Side-chain preferences of a minibinder against a 14-3-3 domain-containing protein

A tyrosine stands out on one helix of the target, a eukaryotic 14-3-3 domain-containing protein, offering a ring to pack against and a hydroxyl for hydrogen bonding. Aliphatic side chains lie beside it, and lysines and arginines make the wider site largely basic. The binder is a helical miniprotein of 65 residues. All structures and binding outcomes described here are computed predictions, not measurements.

Target sequence: MTSREDLVYLSKLAEQSERYEEMVQYMKQVAEMGTELSVEERNLISVAYKNVVGSRRASWRIISSLEQKEQAKGNTQRVELIKTLLLNSC

Starting binder: PLSKKDLAGIADALVRNYPGDARSEEGQSDLREAISMILSHNSGDTPELRAAVMAHLDRAMDAAQ

Predicted complex (target, then binder):
Amino acid sequence: MTSREDLVYLSKLAEQSERYEEMVQYMKQVAEMGTELSVEERNLISVAYKNVVGSRRASWRIISSLEQKEQAKGNTQRVELIKTLLLNSC
Amino acid sequence: PLSKKDLAGIADALVRNYPGDARSEEGQSDLREAISMILSHNSGDTPELRAAVMAHLDRAMDAAQ
């Protein structure tokens, strides 16, 4: 059983190592404990979710650029593979 | 479950800590997506809570410099 204090510490380690999906999972567990969040915990949640959203958007931009390039080459099979990847990432 | 007060505080923190322009179209989209993800993870998510939190986020983004 991981205490609230340990989850907060793990979220800080995840932040330092840029493991933001893990950071979200630690802070989600903190939120599930049902007591009012501290200012520190609110900030950790905001950092975690902001970075996950930002990372997904960066990945989306990379994949969309690749789709455009393959479309320009006429590689329709690859374009369909890329479209499938983008749909599954939602 | 997170209360409305907690979610409002998180929304304020999201805006305060946003590295770009929170008022830009990109910033608003990122911030709305982040709060929407937080709400979807909240066992108490209701249309009323979501609307209130989104209204709070909109006010915070409008107040950002």

At the outset, binder helix 1 runs along the target from Glu36 to Ser46, while helix 3 covers the tyrosine, Tyr49, and reaches Arg57 and Arg61. Each mutant is made from, and compared with, the best binder so far, called the reference.

Asp30Phe, in helix 3, is predicted to impair binding. The aspartate lies against target Val53 and forms a salt bridge with Arg57, whereas the mutant cannot be placed reliably on the target. A bulky, uncharged ring is probably a poor substitute for a carboxylate beside this arginine.

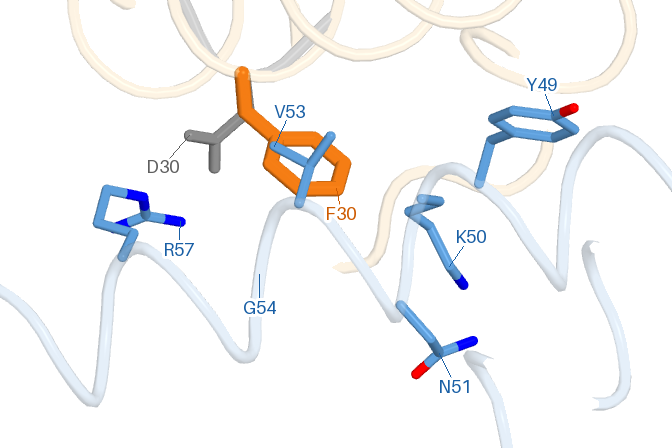
Asp30Phe overlaid on the reference pose near target Val53 and Arg57, with the old side chain in gray, the new one in orange and target residues in blue. Throughout, dashed lines are the polar contacts of just the one model drawn; only those that persist from model to model count as bonds in the text.

His41Asp, further along helix 3, is expected to give a stronger binder and becomes the reference. Both side chains touch target Lys28 and Tyr49 and hydrogen-bond to the tyrosine, so the contacts do not explain the gain. A negative charge near the lysine may help.

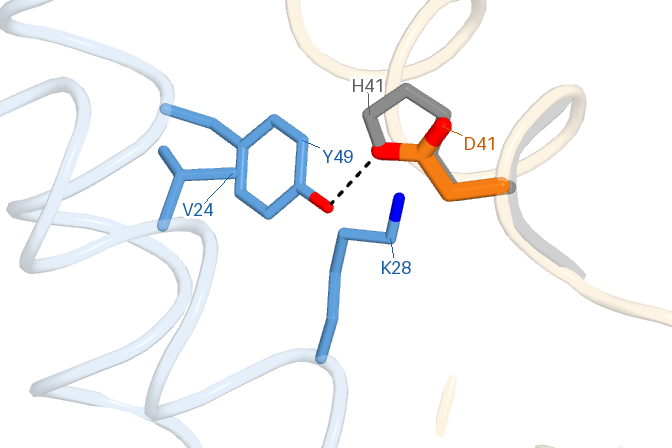
His41Asp with target Val24, Lys28 and Tyr49.

The helix 3 mutant Ile38Thr is far less likely to bind, by the model. Isoleucine rests against target Ile45 and Tyr49, and with threonine no dependable complex emerges. The smaller, more polar side chain presumably covers this hydrophobic patch poorly.

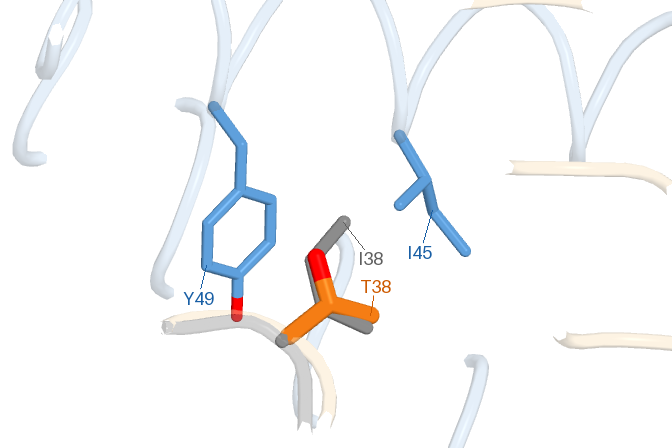
Ile38Thr overlaid on the reference pose beside target Ile45 and Tyr49.

Leu2Val, in the binder's N-terminal loop, is predicted to improve binding and is retained. Leucine touches target Ala31 and Leu37, while valine reaches only Ala31. A compact hydrophobic group may sit more easily here, although the contacts offer no clear reason.

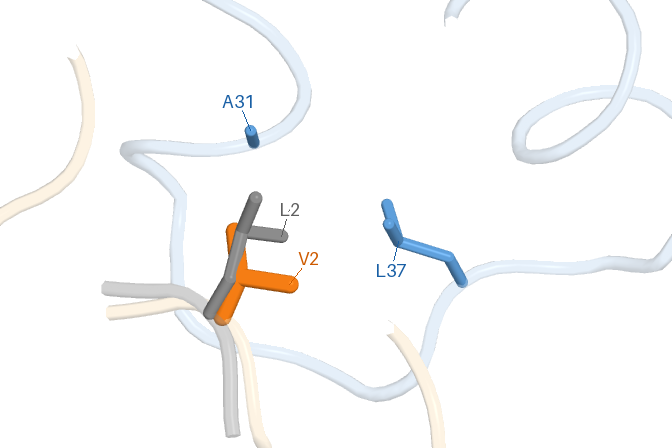
Leu2Val with target Ala31 and Leu37.

With Asn42Leu in helix 3, the design is more likely to bind, by the model, and becomes the reference. Asparagine only grazes target Ala31, but leucine fits against Lys28, Ala31 and Ile45, plausibly extending the hydrophobic patch around binder Ile38. Elsewhere, binder Val2 reaches target Leu37 and binder Glu33 pairs with target Arg57, while binder Glu26, Asp30 and Ala34 lose some packing.

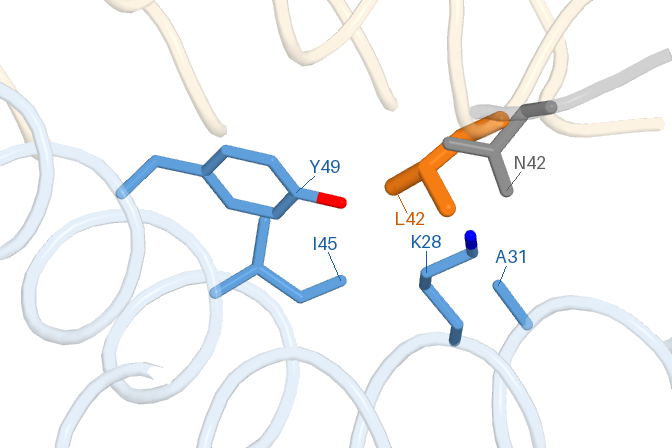
Asn42Leu among target Lys28, Ala31, Ile45 and Tyr49.

Asp6Asn, in helix 1, leaves predicted binding about the same and is not kept. Aspartate forms a salt bridge with target Arg42 and a hydrogen bond to the Leu37 backbone, but sits near the like charge of Glu36. Asparagine still touches Leu37 and hydrogen-bonds to Arg42, so lost attraction and relieved repulsion may cancel.

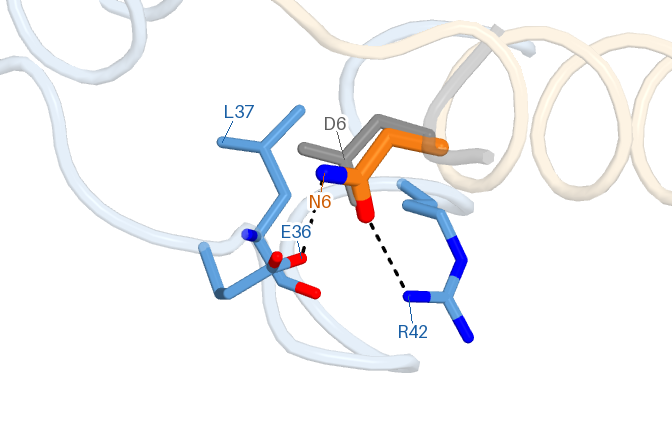
Asp6Asn with target Glu36, Leu37 and Arg42.

Asp6Tyr, at the same position, is expected to be a much weaker binder. Where aspartate nestles among target Glu36, Leu37 and Arg42, tyrosine leaves the binder without a trustworthy placement. Since neutral asparagine is tolerated, bulk is a likelier cause than loss of charge.

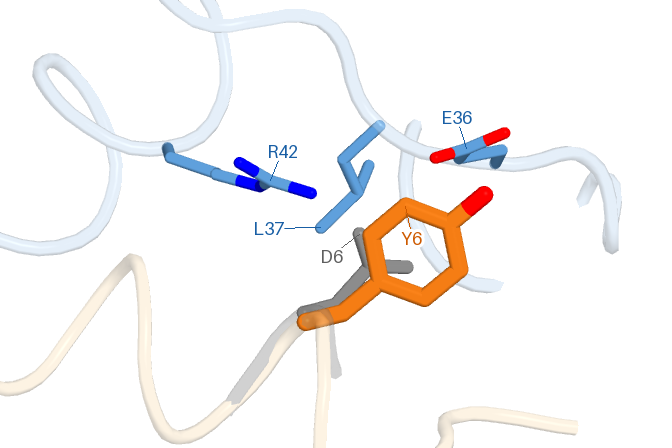
Asp6Tyr overlaid on the reference pose near target Glu36, Leu37 and Arg42.

Glu33Tyr, in helix 3, makes little difference to predicted binding, and the reference stands. Tyrosine keeps the contact with target Val53 but gives up the glutamate's salt bridges to Arg56 and Arg57. New contacts elsewhere, including a hydrogen bond from binder Asn17 to target Ser46, may compensate.

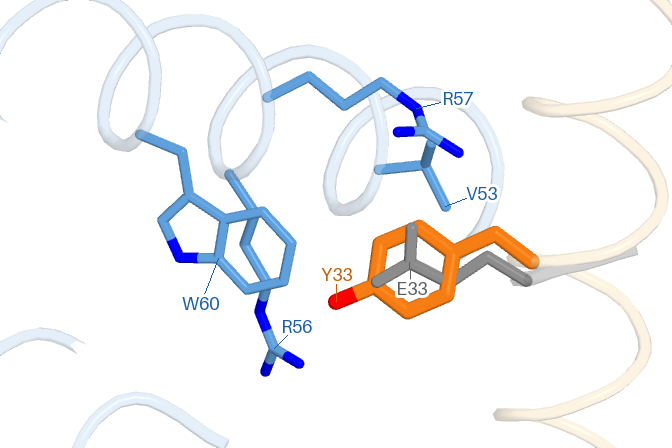
Glu33Tyr with target Val53, Arg56, Arg57 and Trp60.

Glu33Gln is expected to bind about as well as the reference and is set aside. Contact with target Val53 again survives without the salt bridges, and binder Ser29 loses its hydrogen bond to target Arg57. Together, the two mutants suggest that charge at position 33 contributes little.

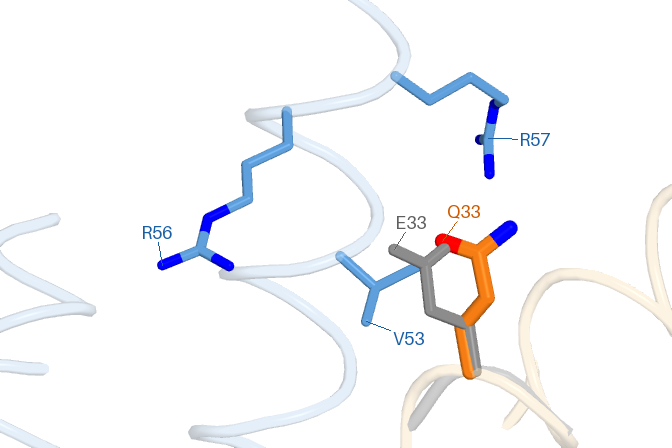
Glu33Gln with target Val53, Arg56 and Arg57.

Ala13Arg, in helix 1, is neither more nor less likely to bind, by the model, so alanine stays. Alanine touches target Asn43, and arginine also reaches Arg42. The extra packing, here and elsewhere, may be offset by placing a positive charge on a basic surface, or by the loss of binder Glu33's salt bridge to target Arg57.

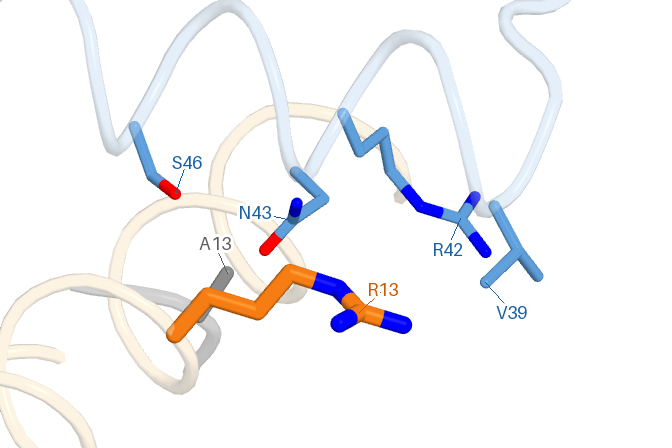
Ala13Arg with target Val39, Arg42, Asn43 and Ser46.

Leu14Phe in helix 1, combined with the reversion Leu42Asn in helix 3, is predicted to impair binding severely. In the reference, Leu14 lies on target Ser46 and Leu42 on target Lys28, Ala31 and Ile45; the double mutant has no reliable bound arrangement. The reversion undoes an earlier gain and phenylalanine may crowd the interface, but their shares cannot be separated.

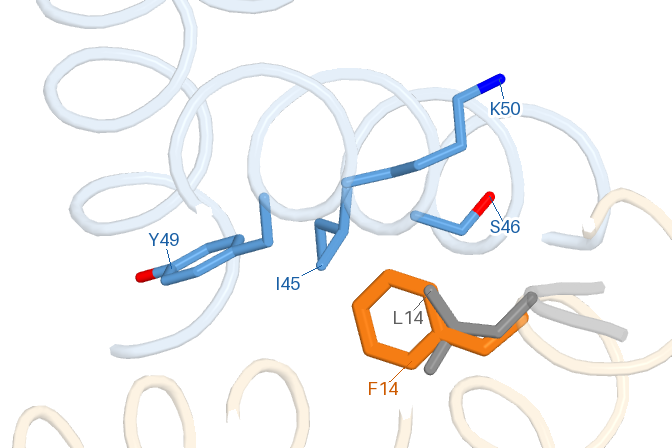
Leu14Phe with target Ile45, Ser46, Yyr49 and Lys50.

Asp6Gly has no clear effect on predicted binding and is not adopted. Glycine gives up the aspartate's interactions and scarcely reaches target Arg42, while salt bridges from binder Lys5 to target Glu36 and from binder Glu26 to target Arg61 also disappear. These charge pairs appear to add little net stability.

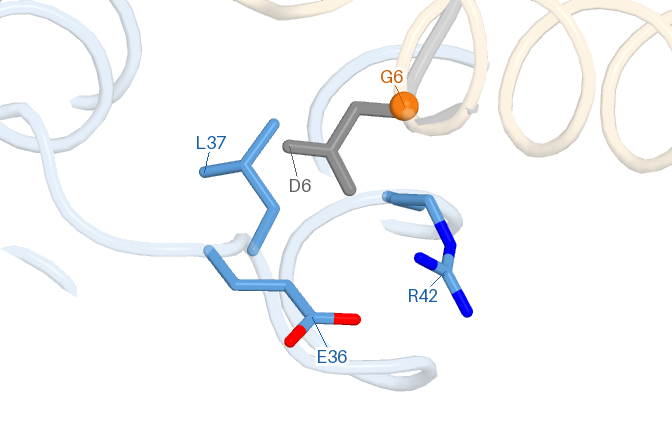
Asp6Gly with target Glu36, Leu37 and Arg42.

Leu42Phe is expected to be a weaker binder, so leucine remains. The ring keeps the contacts with target Lys28, Ala31 and Ile45 and adds Tyr49. More contact need not mean a better fit, and a rigid aromatic group may match this surface less well than a branched aliphatic one.

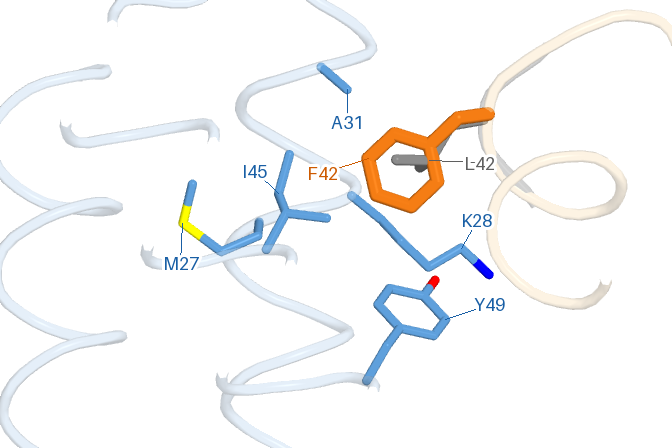
Leu42Phe among target Met27, Lys28, Ala31, Ile45 and Tyr49.

Asn17Leu in helix 1 and Ser29Glu in helix 3 are together predicted to improve binding greatly, and both enter the reference. Asn17 only brushes target Asn43, Ser46 and Lys50, whereas leucine settles against Asn43. Ser29 hydrogen-bonds to target Arg57, which glutamate hardly touches, although longer-range attraction is possible. Binder Tyr18 and Asp21 now meet target Lys50, and binder Ile10 gains a backbone hydrogen bond to target Ser46, while binder Ala13 leaves target Asn43. The binder may be seated better overall, but neither mutation can be credited alone.

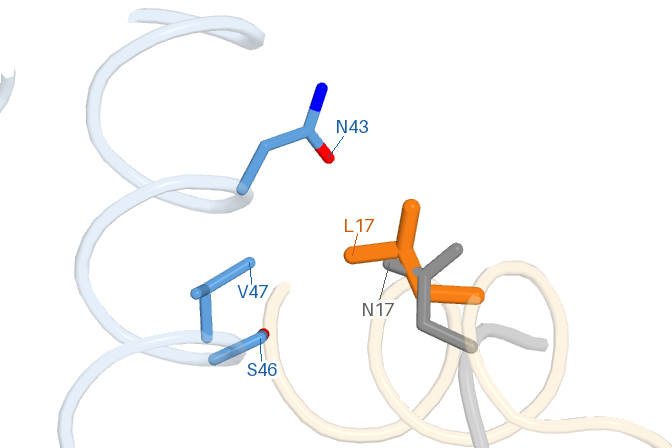
Asn17Leu with target Asn43, Ser46 and Val47.

Predicted binding is essentially unchanged by Gly9Ala in helix 1, which is not carried forward. Glycine makes marginal contact with target Arg42; in the mutant, both the alanine and binder Asp6 lie against it. Extra packing on this flexible side chain seems to be worth little.

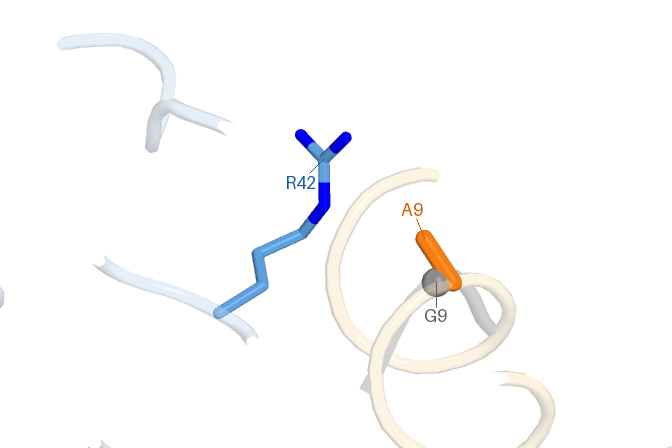
Gly9Ala beside target Arg42.

Asp6Ser is about as likely to bind as the reference, by the model, and aspartate is kept. Serine trades the interactions with target Leu37 and Arg42 for a hydrogen bond to Glu36. That glutamate also gains a hydrogen bond from binder Ser3 and loses its salt bridge with binder Lys5, suggesting that one polar network can replace another here.

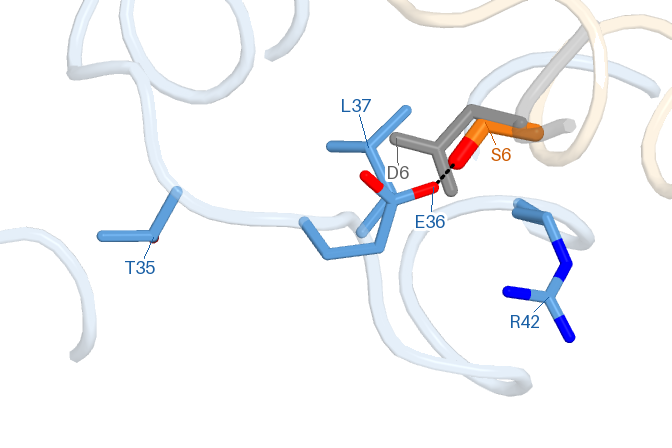
Asp6Ser with target Thr35, Glu36, Leu37 and Arg42.

Ile38Lys is predicted to impair binding sharply. The isoleucine's packing against target Ile45 and Tyr49 gives way to a complex that cannot be modelled with confidence. Lysine would bring a charge into a nonpolar contact, which, like the threonine result, points to a need for hydrophobicity.

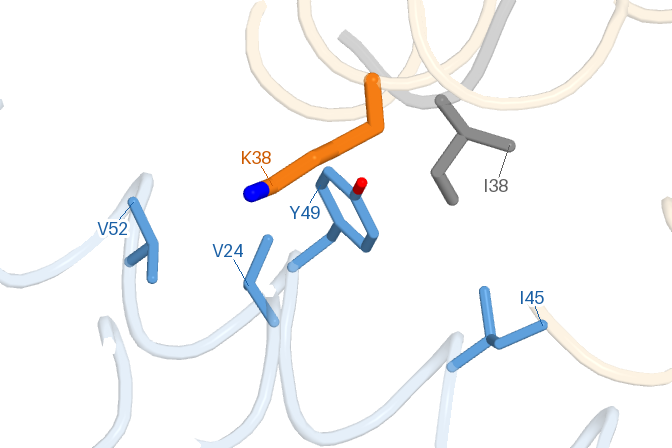
Ile38Lys overlaid on the reference pose near target Val24, Ile45, Tyr49 and Val52.

The best design carries Leu2Val, Asn17Leu, Ser29Glu, His41Asp and Asn42Leu. It is expected to be a much stronger binder than the starting design, and its interface is predicted with confidence.

Its sequence: PVSKKDLAGIADALVRLYPGDARSEEGQEDLREAISMILSDLSGDTPELRAAVMAHLDRAMDAAQ

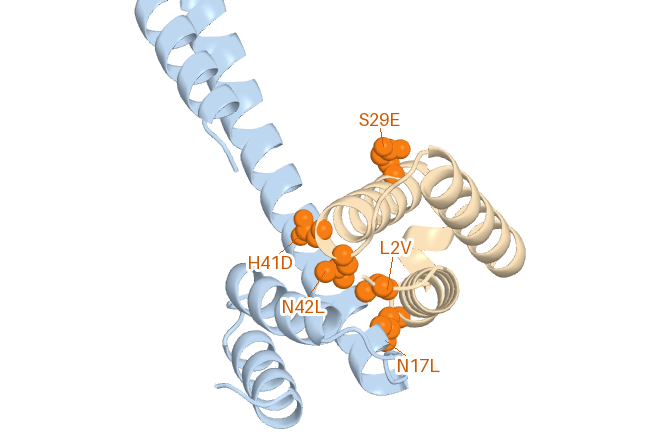
The whole final complex, with the target in pale blue, the binder in pale orange and the side chains that differ from the start as orange spheres.

The predictions favor a binder that covers target Ile45 and Tyr49 and their neighbors with aliphatic side chains. Binder Ile38 and Leu42 appear to carry this contact, alongside the untested Ile10, Ala34 and Met37. At its edge, aspartate is preferred to histidine at binder position 41, near target Lys28 and Tyr49, and valine to leucine at binder position 2. Binder Leu17 and Glu29 are favored as a pair. Among the salt-bridging residues, binder Asp30 seems worth keeping opposite target Arg57, although only one replacement is examined, whereas positions 6 and 33 tolerate losing their charge and extra packing at 9 and 13 brings no clear gain. The predictions argue against polar or charged residues at binder position 38, against the aromatic rings tried at 6, 30 and 42, and against combining Phe14 with Asn42.